# Mutating a minibinder against a fungal 1-acyldihydroxyacetone phosphate reductase

The binder covered a largely hydrophobic surface formed by a helix, a strand and neighboring loops, with charged residues along its rim. The target was an NADPH-dependent 1-acyldihydroxyacetone phosphate reductase from Hypocreomycetidae, possibly just one domain of it.

Target sequence: MGIPANKKTVLITGCTPGGIGHALAREFHAKGLHVIATARRPEVLKDLSDLGLTTLPLDVTNAESIATCKKDVAELTGGRLDFLVNNA

Starting binder, 79 residues: QNFDIPDDRIVARIVVPPFPGKDGRPLTRAEAEENARFIVEIFTKALKEAAKNKPLLARFELRYRNGTPFVETHVAILN

Predicted complex (target, then binder):
């Protein structure tokens, strides 16, 4: 199932708890966006997935991980992503 | 004041370009500015939460790369 119509989407890299990316994910979600939050190990993002955010693994230093994440995001968004937050 | 944040004080460089969707049409300047204001509002609240009790400096710029607008954010958390 894709993103609800008329809801903007944002992909955020580096969402490990305690950092700026994690806070951004929560605030974008509070503002009504569909958030795709990423971390190298997405199990650390369980609090976000429990709130209904989408979580995906992403290792920005690994080309295969990047390619997989891009494919998953394209499938989830139907090829439309409104914002990308590069929080390396 | 238009102070730059010194490089040794920067703790994050965050880039938020809008993606062209399948529509492919570039944003107008007005649309890019509206998106930038929206981004600044969200970032400000999230950065304050992440900084907890510490003061922070944040500089936001609306910039263009190959005709695509993006927001560049430089963040320093003081102390």
């Amino acid at each position: 199932m894709g993103i609800p119509a008329n809801k903007k989407t944002v992909l955020i890299t580096g969402c490990t708890p305690g950092g700026i990316g994690h806070a951004l994910a929560r605030e974008f979600h509070a503002k009504g966006l569909h958030v795709i939050a990423t971390a190298r190990r997405p199990e650390v993002l369980k609090d976000l997935s429990d709130l209904g955010l989408t979580t995906l693994p992403l290792d920005v230093t690994n080309a295969e991980s990047i390619a997989t994440c891009k494919k998953d995001v394209a499938e989830l968004t139907g090829g439309r992503l409104d914002f990308l937050v590069n929080n390396a | 004041q238009n102070f730059d944040i010194p490089d040794d004080r920067i703790v994050a460089r965050i880039v938020v370009p809008p993606f062209p969707g399948k529509d492919g049409r570039p944003l107008t300047r007005a649309e890019a500015e509206e998106n930038a204001r929206f981004i600044v509002e969200i970032f400000t609240k999230a950065l304050k939460e992440a900084a907890k009790n510490k003061p922070l400096l944040a500089r936001f710029e609306l910039r263009y790369r190959n005709g695509t607008p993006f927001v560049e954010t430089h963040v320093a958390i003081l102390n």

The binder's first helix lay against the target helix, from Ile20 to Lys31, while its first strand and the following loop ran along target Leu81 to Asn86. All structures and outcomes here came from computer prediction, not laboratory measurement. Every mutation was made in the binder and judged against the current lead, initially the starting design.

## 1. Phe19Tyr/Glu41Leu

Phe19Tyr/Glu41Leu underperformed in silico. Binder loop residue Phe19 had rested on target Leu81 and Leu84, and Glu41, in the helix, had formed a salt bridge with target Lys31. The variant could not be placed reliably, so either the added hydroxyl or the lost charge might have been responsible.

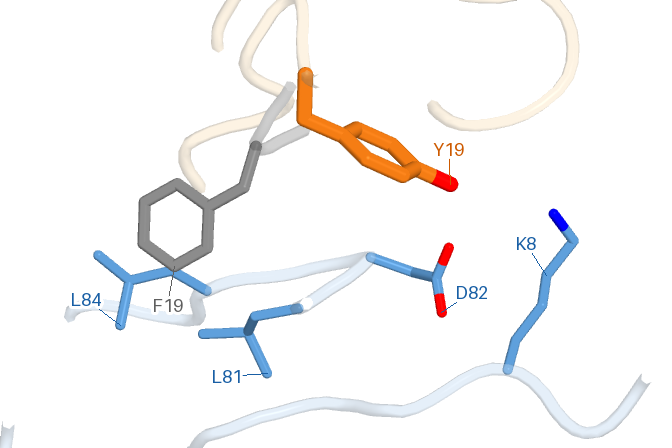
Phe19Tyr, laid onto the earlier pose near target Leu81, Asp82 and Leu84, with the old side chain gray, the new one orange and target residues blue. Each close-up shows one of several predicted models, with close polar atoms joined by dashes; the discussion ignores those that don't recur across predictions.

## 2. Ala46Ile/Leu47Met

Predicted affinity was lower with Ala46Ile/Leu47Met. In the binder helix, Ala46 had sat against target Ala23 and Leu24, and Leu47 against target Ile20. No dependable binding mode emerged. Branched isoleucine may have crowded the two helices, though the methionine could also have contributed.

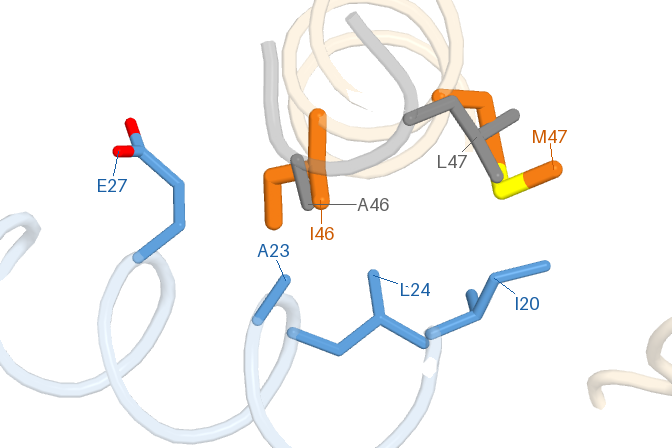
Ala46Ile/Leu47Met beside target Ile20, Ala23, Leu24 and Glu27.

## 3. Ala46Leu/Leu47Ile

Ala46Leu/Leu47Ile gave a predicted loss. Both side chains stayed hydrophobic, suiting target Ile20, Ala23 and Leu24 chemically, yet the complex became uncertain. Shape was a plausible problem, since position 46 again grew and the branch at 47 moved closer to the backbone.

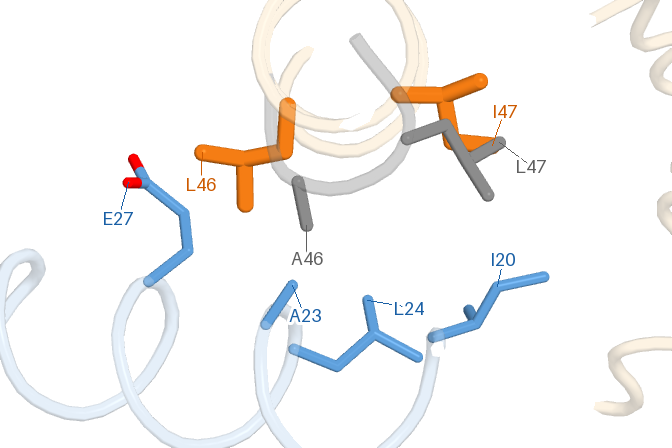
Ala46Leu/Leu47Ile, superimposed on the earlier pose, with target Ile20, Ala23, Leu24 and Glu27.

## 4. Ala12Leu

With Ala12Leu, computed binding went down. Ala12, on the binder's first strand, had only grazed target Ile20. Leucine might have extended that hydrophobic contact, but the model found no convincing arrangement, leaving the loss unexplained.

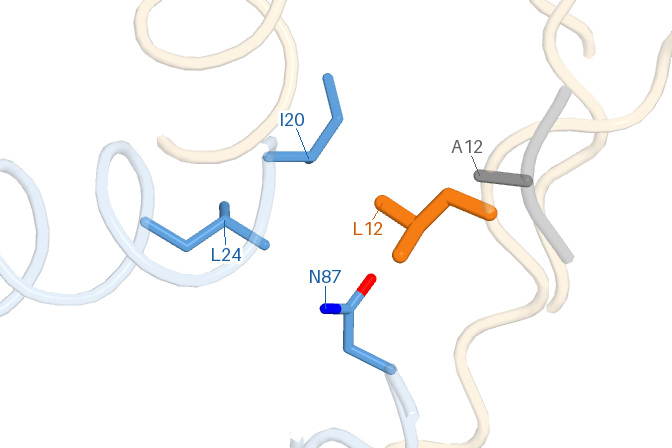
Ala12Leu near target Ile20, Leu24 and Asn87.

## 5. Ala46Asn

Ala46Asn was computed to be unfavorable. It put a larger, polar group where alanine had met target Ala23 and Leu24, and the binder's placement became unreliable. Isoleucine, leucine and asparagine all exceed alanine in size, which suggested limited room here, although only asparagine was tested alone.

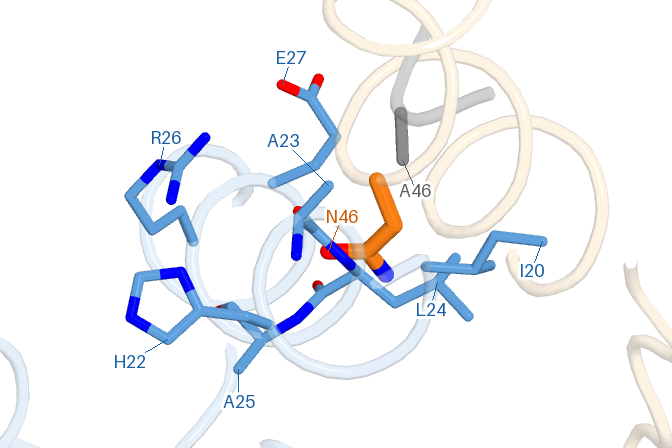
Ala46Asn, overlaid on the earlier pose, with target residues including Ala23, Leu24 and Glu27.

## 6. Lys22Arg/Ile42Val

Lys22Arg/Ile42Val outperformed the starting design in silico and became the current lead. Valine kept isoleucine's contacts with target Glu27, Phe28 and Lys31, while binder Phe38 gained packing against target Phe28 and Lys31. The smaller side chain may have let the helix settle closer.

In the binder loop, Lys22 had brushed target Gly78 and Gly79, whereas arginine lay near target Arg80, a normally repulsive pairing. Neither mutation was tested separately, so the credit could not be assigned.

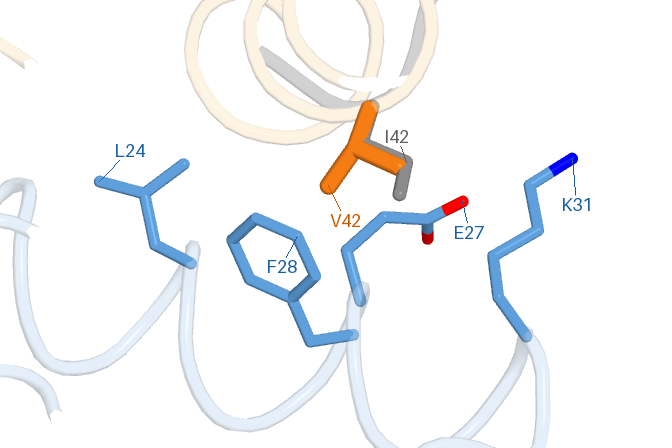
Ile42Val among target Leu24, Glu27, Phe28 and Lys31.

## 7. Glu41Trp

Glu41Trp caused a large predicted loss. A bulky, neutral ring replaced the carboxylate that had paired with target Lys31, and no trustworthy complex remained. Together with trial 1, this suggested that the salt bridge mattered, though tryptophan's size may have added to the damage.

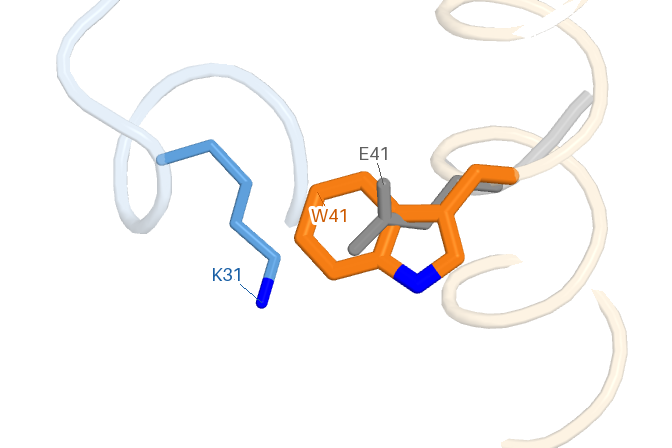
Glu41Trp next to target Lys31.

## 8. Phe43Gln

Computed binding dropped with Phe43Gln. Like phenylalanine, glutamine at this helix position touched target Leu24, and binder Lys45 gained a salt bridge to target Glu27. The contacts alone did not explain the drop, but a polar amide was probably a poorer partner for leucine than an aromatic ring.

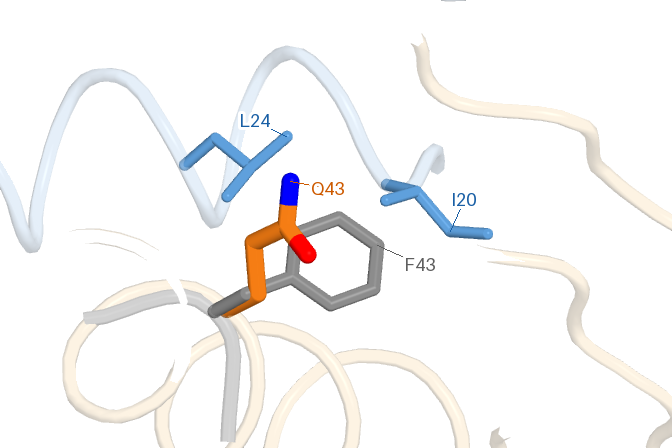
Phe43Gln with target Ile20 and Leu24.

## 9. Glu41Leu/Val42Glu

Predicted affinity was far lower for Glu41Leu/Val42Glu, and its binding geometry was unresolved. The pair removed the salt bridge to target Lys31 and put a charge where valine had packed on target Glu27, Phe28 and Lys31. Moving the acid along by one residue may have partly buried it beside another acid.

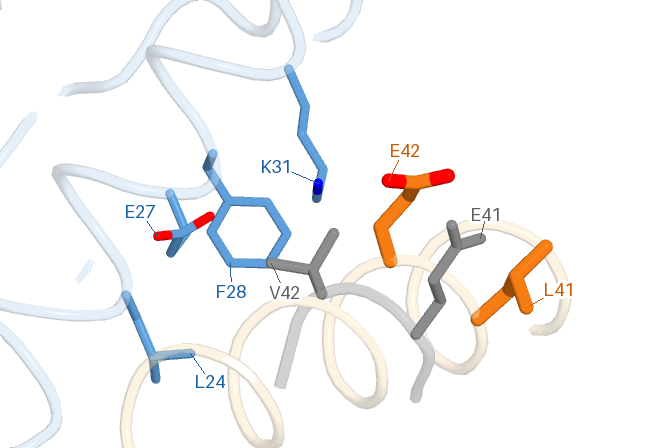
Glu41Leu/Val42Glu facing target Leu24, Glu27, Phe28 and Lys31.

## 10. Ala12Gln

Ala12Gln produced a predicted gain and was carried forward. In the current lead, alanine had scarcely reached target Asn87. Glutamine hydrogen-bonded to that residue, including its backbone, and also packed on target Ile20. Its methylenes and amide tip apparently suited this mixed site, whereas leucine in trial 4 had offered no hydrogen-bonding group.

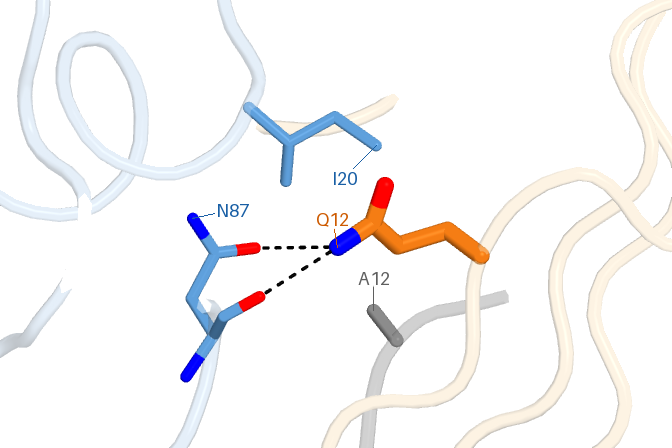
Ala12Gln beside target Ile20 and Asn87.

## 11. Phe38Lys

Phe38Lys underperformed by a wide margin in silico. The ring had projected from the binder helix onto target Phe28, Lys31 and Leu33. With lysine, the model could not settle the complex, plausibly because a broad hydrophobic contact gave way to a positive charge near target Lys31.

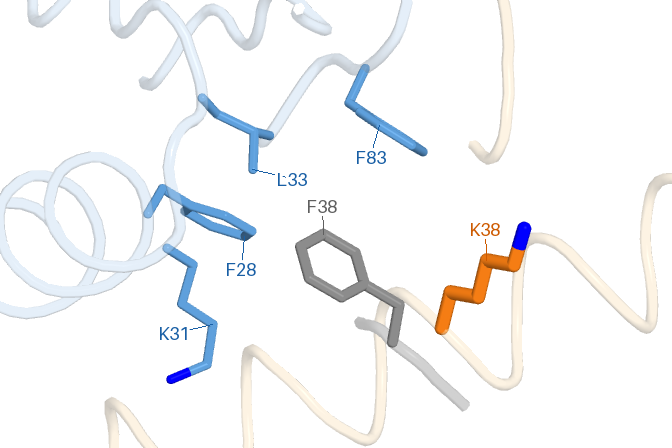
Phe38Lys amid target Phe28, Lys31, Leu33 and Phe83.

## 12. Pro20Asn/Ala50Leu

Pro20Asn/Ala50Leu left predicted affinity essentially unchanged and was not kept. Binder loop residue Pro20 had skimmed target Asp82, and asparagine made no lasting contact. At helix position 50, leucine touched target Ile20 as alanine had, and binder Val75 joined that contact. Both positions may have been tolerant, or their effects may have canceled.

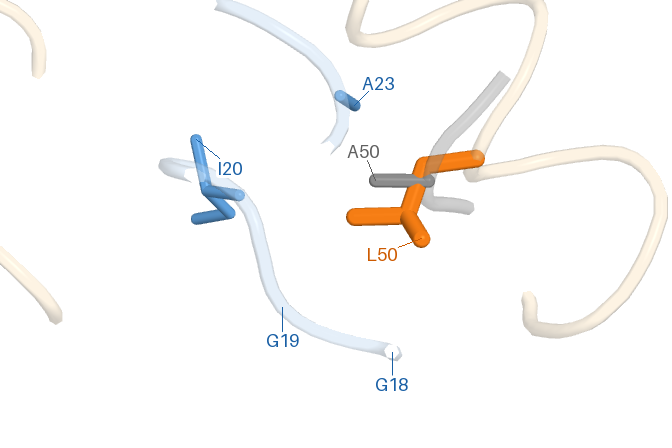
Ala50Leu near target Gly18, Gly19, Ile20 and Ala23.

## 13. Phe19Leu

Computed binding rose sharply with Phe19Leu, which became the current lead. Although Phe19 had touched the target in the starting design, by this stage it had no consistent contact. Leucine packed against target Leu81 and Phe83, suggesting that a smaller aliphatic group fitted this patch better than a ring. Elsewhere, binder Val75 replaced Ala50 against target Ile20.

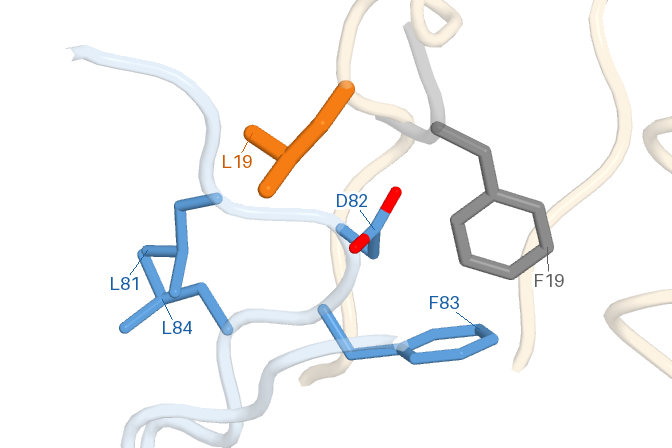
Phe19Leu alongside target Leu81, Asp82, Phe83 and Leu84.

## 14. Ile39Glu

Ile39Glu lowered predicted affinity. From the binder helix, isoleucine had spanned target Phe28 and Phe83, but glutamate retained only Phe83. The lost packing and the cost of desolvating a carboxylate beside aromatic rings were likely reasons.

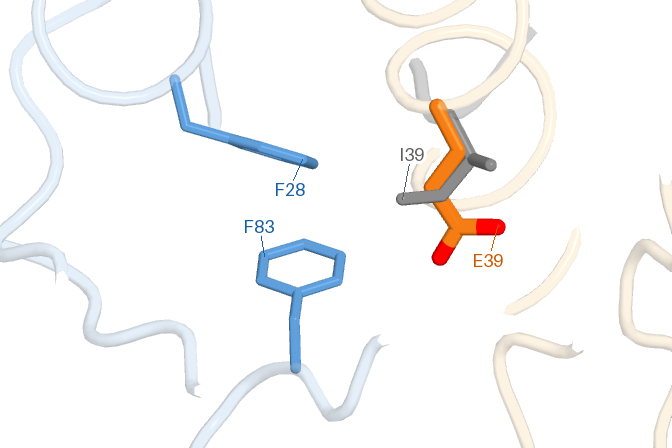
Ile39Glu with target Phe28 and Phe83.

## 15. Val16Leu/Leu19Asn

For Val16Leu/Leu19Asn, the computed effect was unfavorable. Binder strand position 16 traded packing on target Val85 for a backbone hydrogen bond with target Leu84. Asn19 only skirted target Gly79 to Asp82, giving up leucine's packing on Leu81 and Phe83.

The binder strand seemed to slip: its Arg13 and Ile14 gained hydrogen bonds to target Asn87 and Asn86, respectively, while Gln12 lost its bonds to Asn87 and Ile14 left target Ile20. Either mutation could have driven the shift.

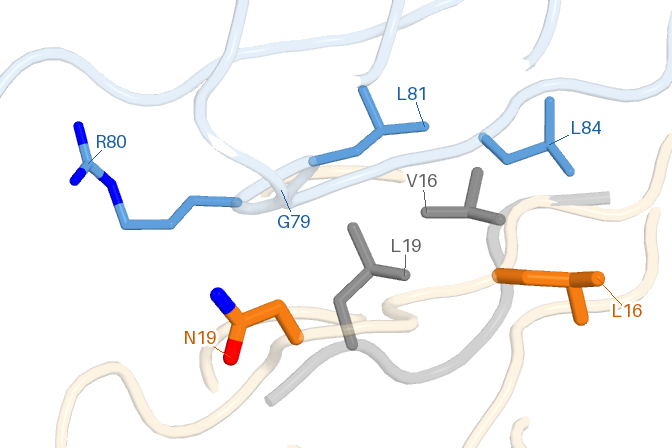
Val16Leu/Leu19Asn, with the old binder laid onto the new pose, near target Gly79, Arg80, Leu81 and Leu84.

## 16. Pro17Asp/Arg37Ala

A predicted loss followed Pro17Asp/Arg37Ala. In the binder loop, proline had packed on target Leu84, while aspartate made a backbone hydrogen bond to it instead. Binder Val16 and Pro18 gained contact with target Phe83 as Leu19 lost it, and Gln12 picked up target Ile20.

Helix position 37 had no persistent target contact in either form. Loop rearrangement was therefore the more direct explanation, though an indirect effect of Arg37Ala remained possible.

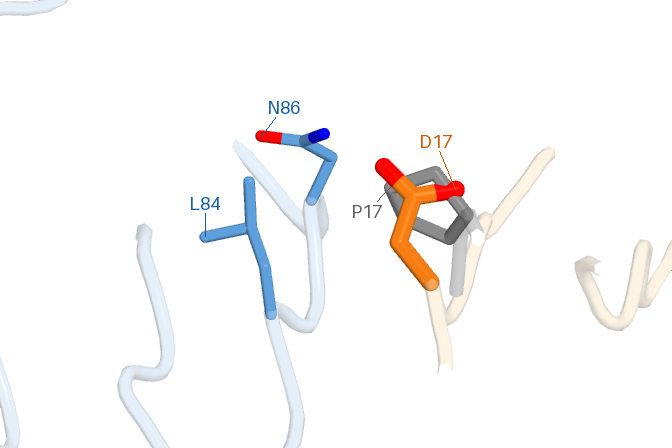
Pro17Asp near target Leu84 and Asn86.

## 17. Asp23Leu

Asp23Leu was computed to be strongly unfavorable. Neither side chain at this binder loop position engaged the target steadily, so the contacts offered no explanation. Aspartate may have helped shape the loop, as it often does in turns.

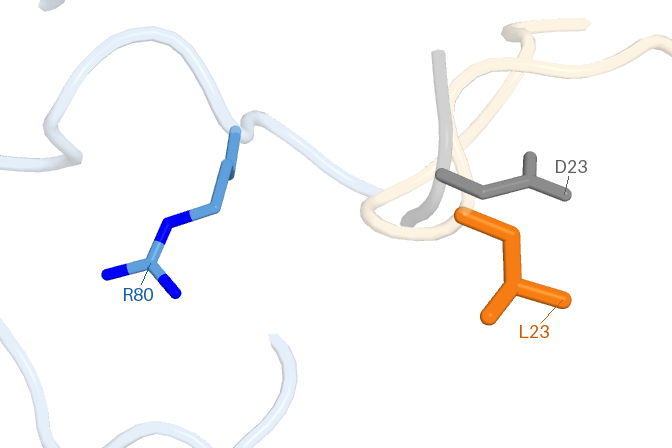
Asp23Leu with target Arg80.

## The final design and what the target wants

The best design came from trial 13 and carried Ala12Gln/Phe19Leu/Lys22Arg/Ile42Val. Its predicted affinity was far higher than the starting design's, and its interface was modeled with confidence.

Final sequence: QNFDIPDDRIVQRIVVPPLPGRDGRPLTRAEAEENARFIVEVFTKALKEAAKNKPLLARFELRYRNGTPFVETHVAILN

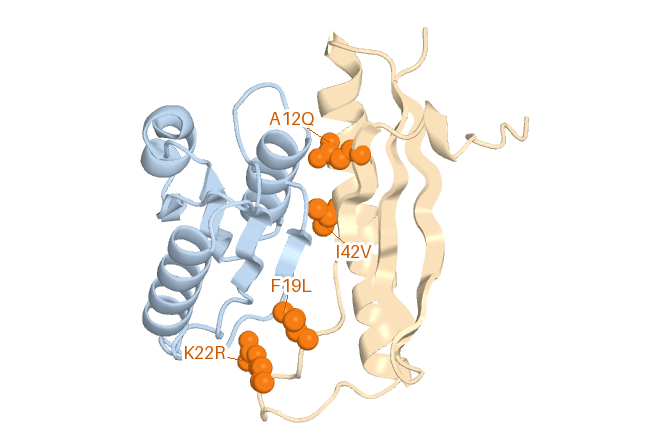
The final complex, with the target pale blue, the binder pale orange and side chains that differ from the start as orange spheres.

The predictions favored a hydrophobic binder helix face, with Phe38 and Ile39 covering target Phe28 and Phe83, Phe43 on target Leu24 and Leu47 on target Ile20. Compact residues suited the positions between them: Ala46 against target Ala23 and Leu24, and possibly Val42 against target Glu27 and Phe28. At the rim, the models preferred an acid at binder position 41, paired with target Lys31.

Along the target strand, they favored binder Gln12 hydrogen-bonding to Asn87, Val15 pairing with the Asn86 backbone, and Val16, Pro17 and Leu19 packing on the hydrophobic stretch from Leu81 to Val85.

They argued against polar or charged side chains at binder positions 38, 39 and 43, extra bulk at 46, hydrophobic replacements for Glu41, and leucine at 12 or 23. Changes that shifted the strand or its loop also fared worse in the models, even when they added backbone hydrogen bonds.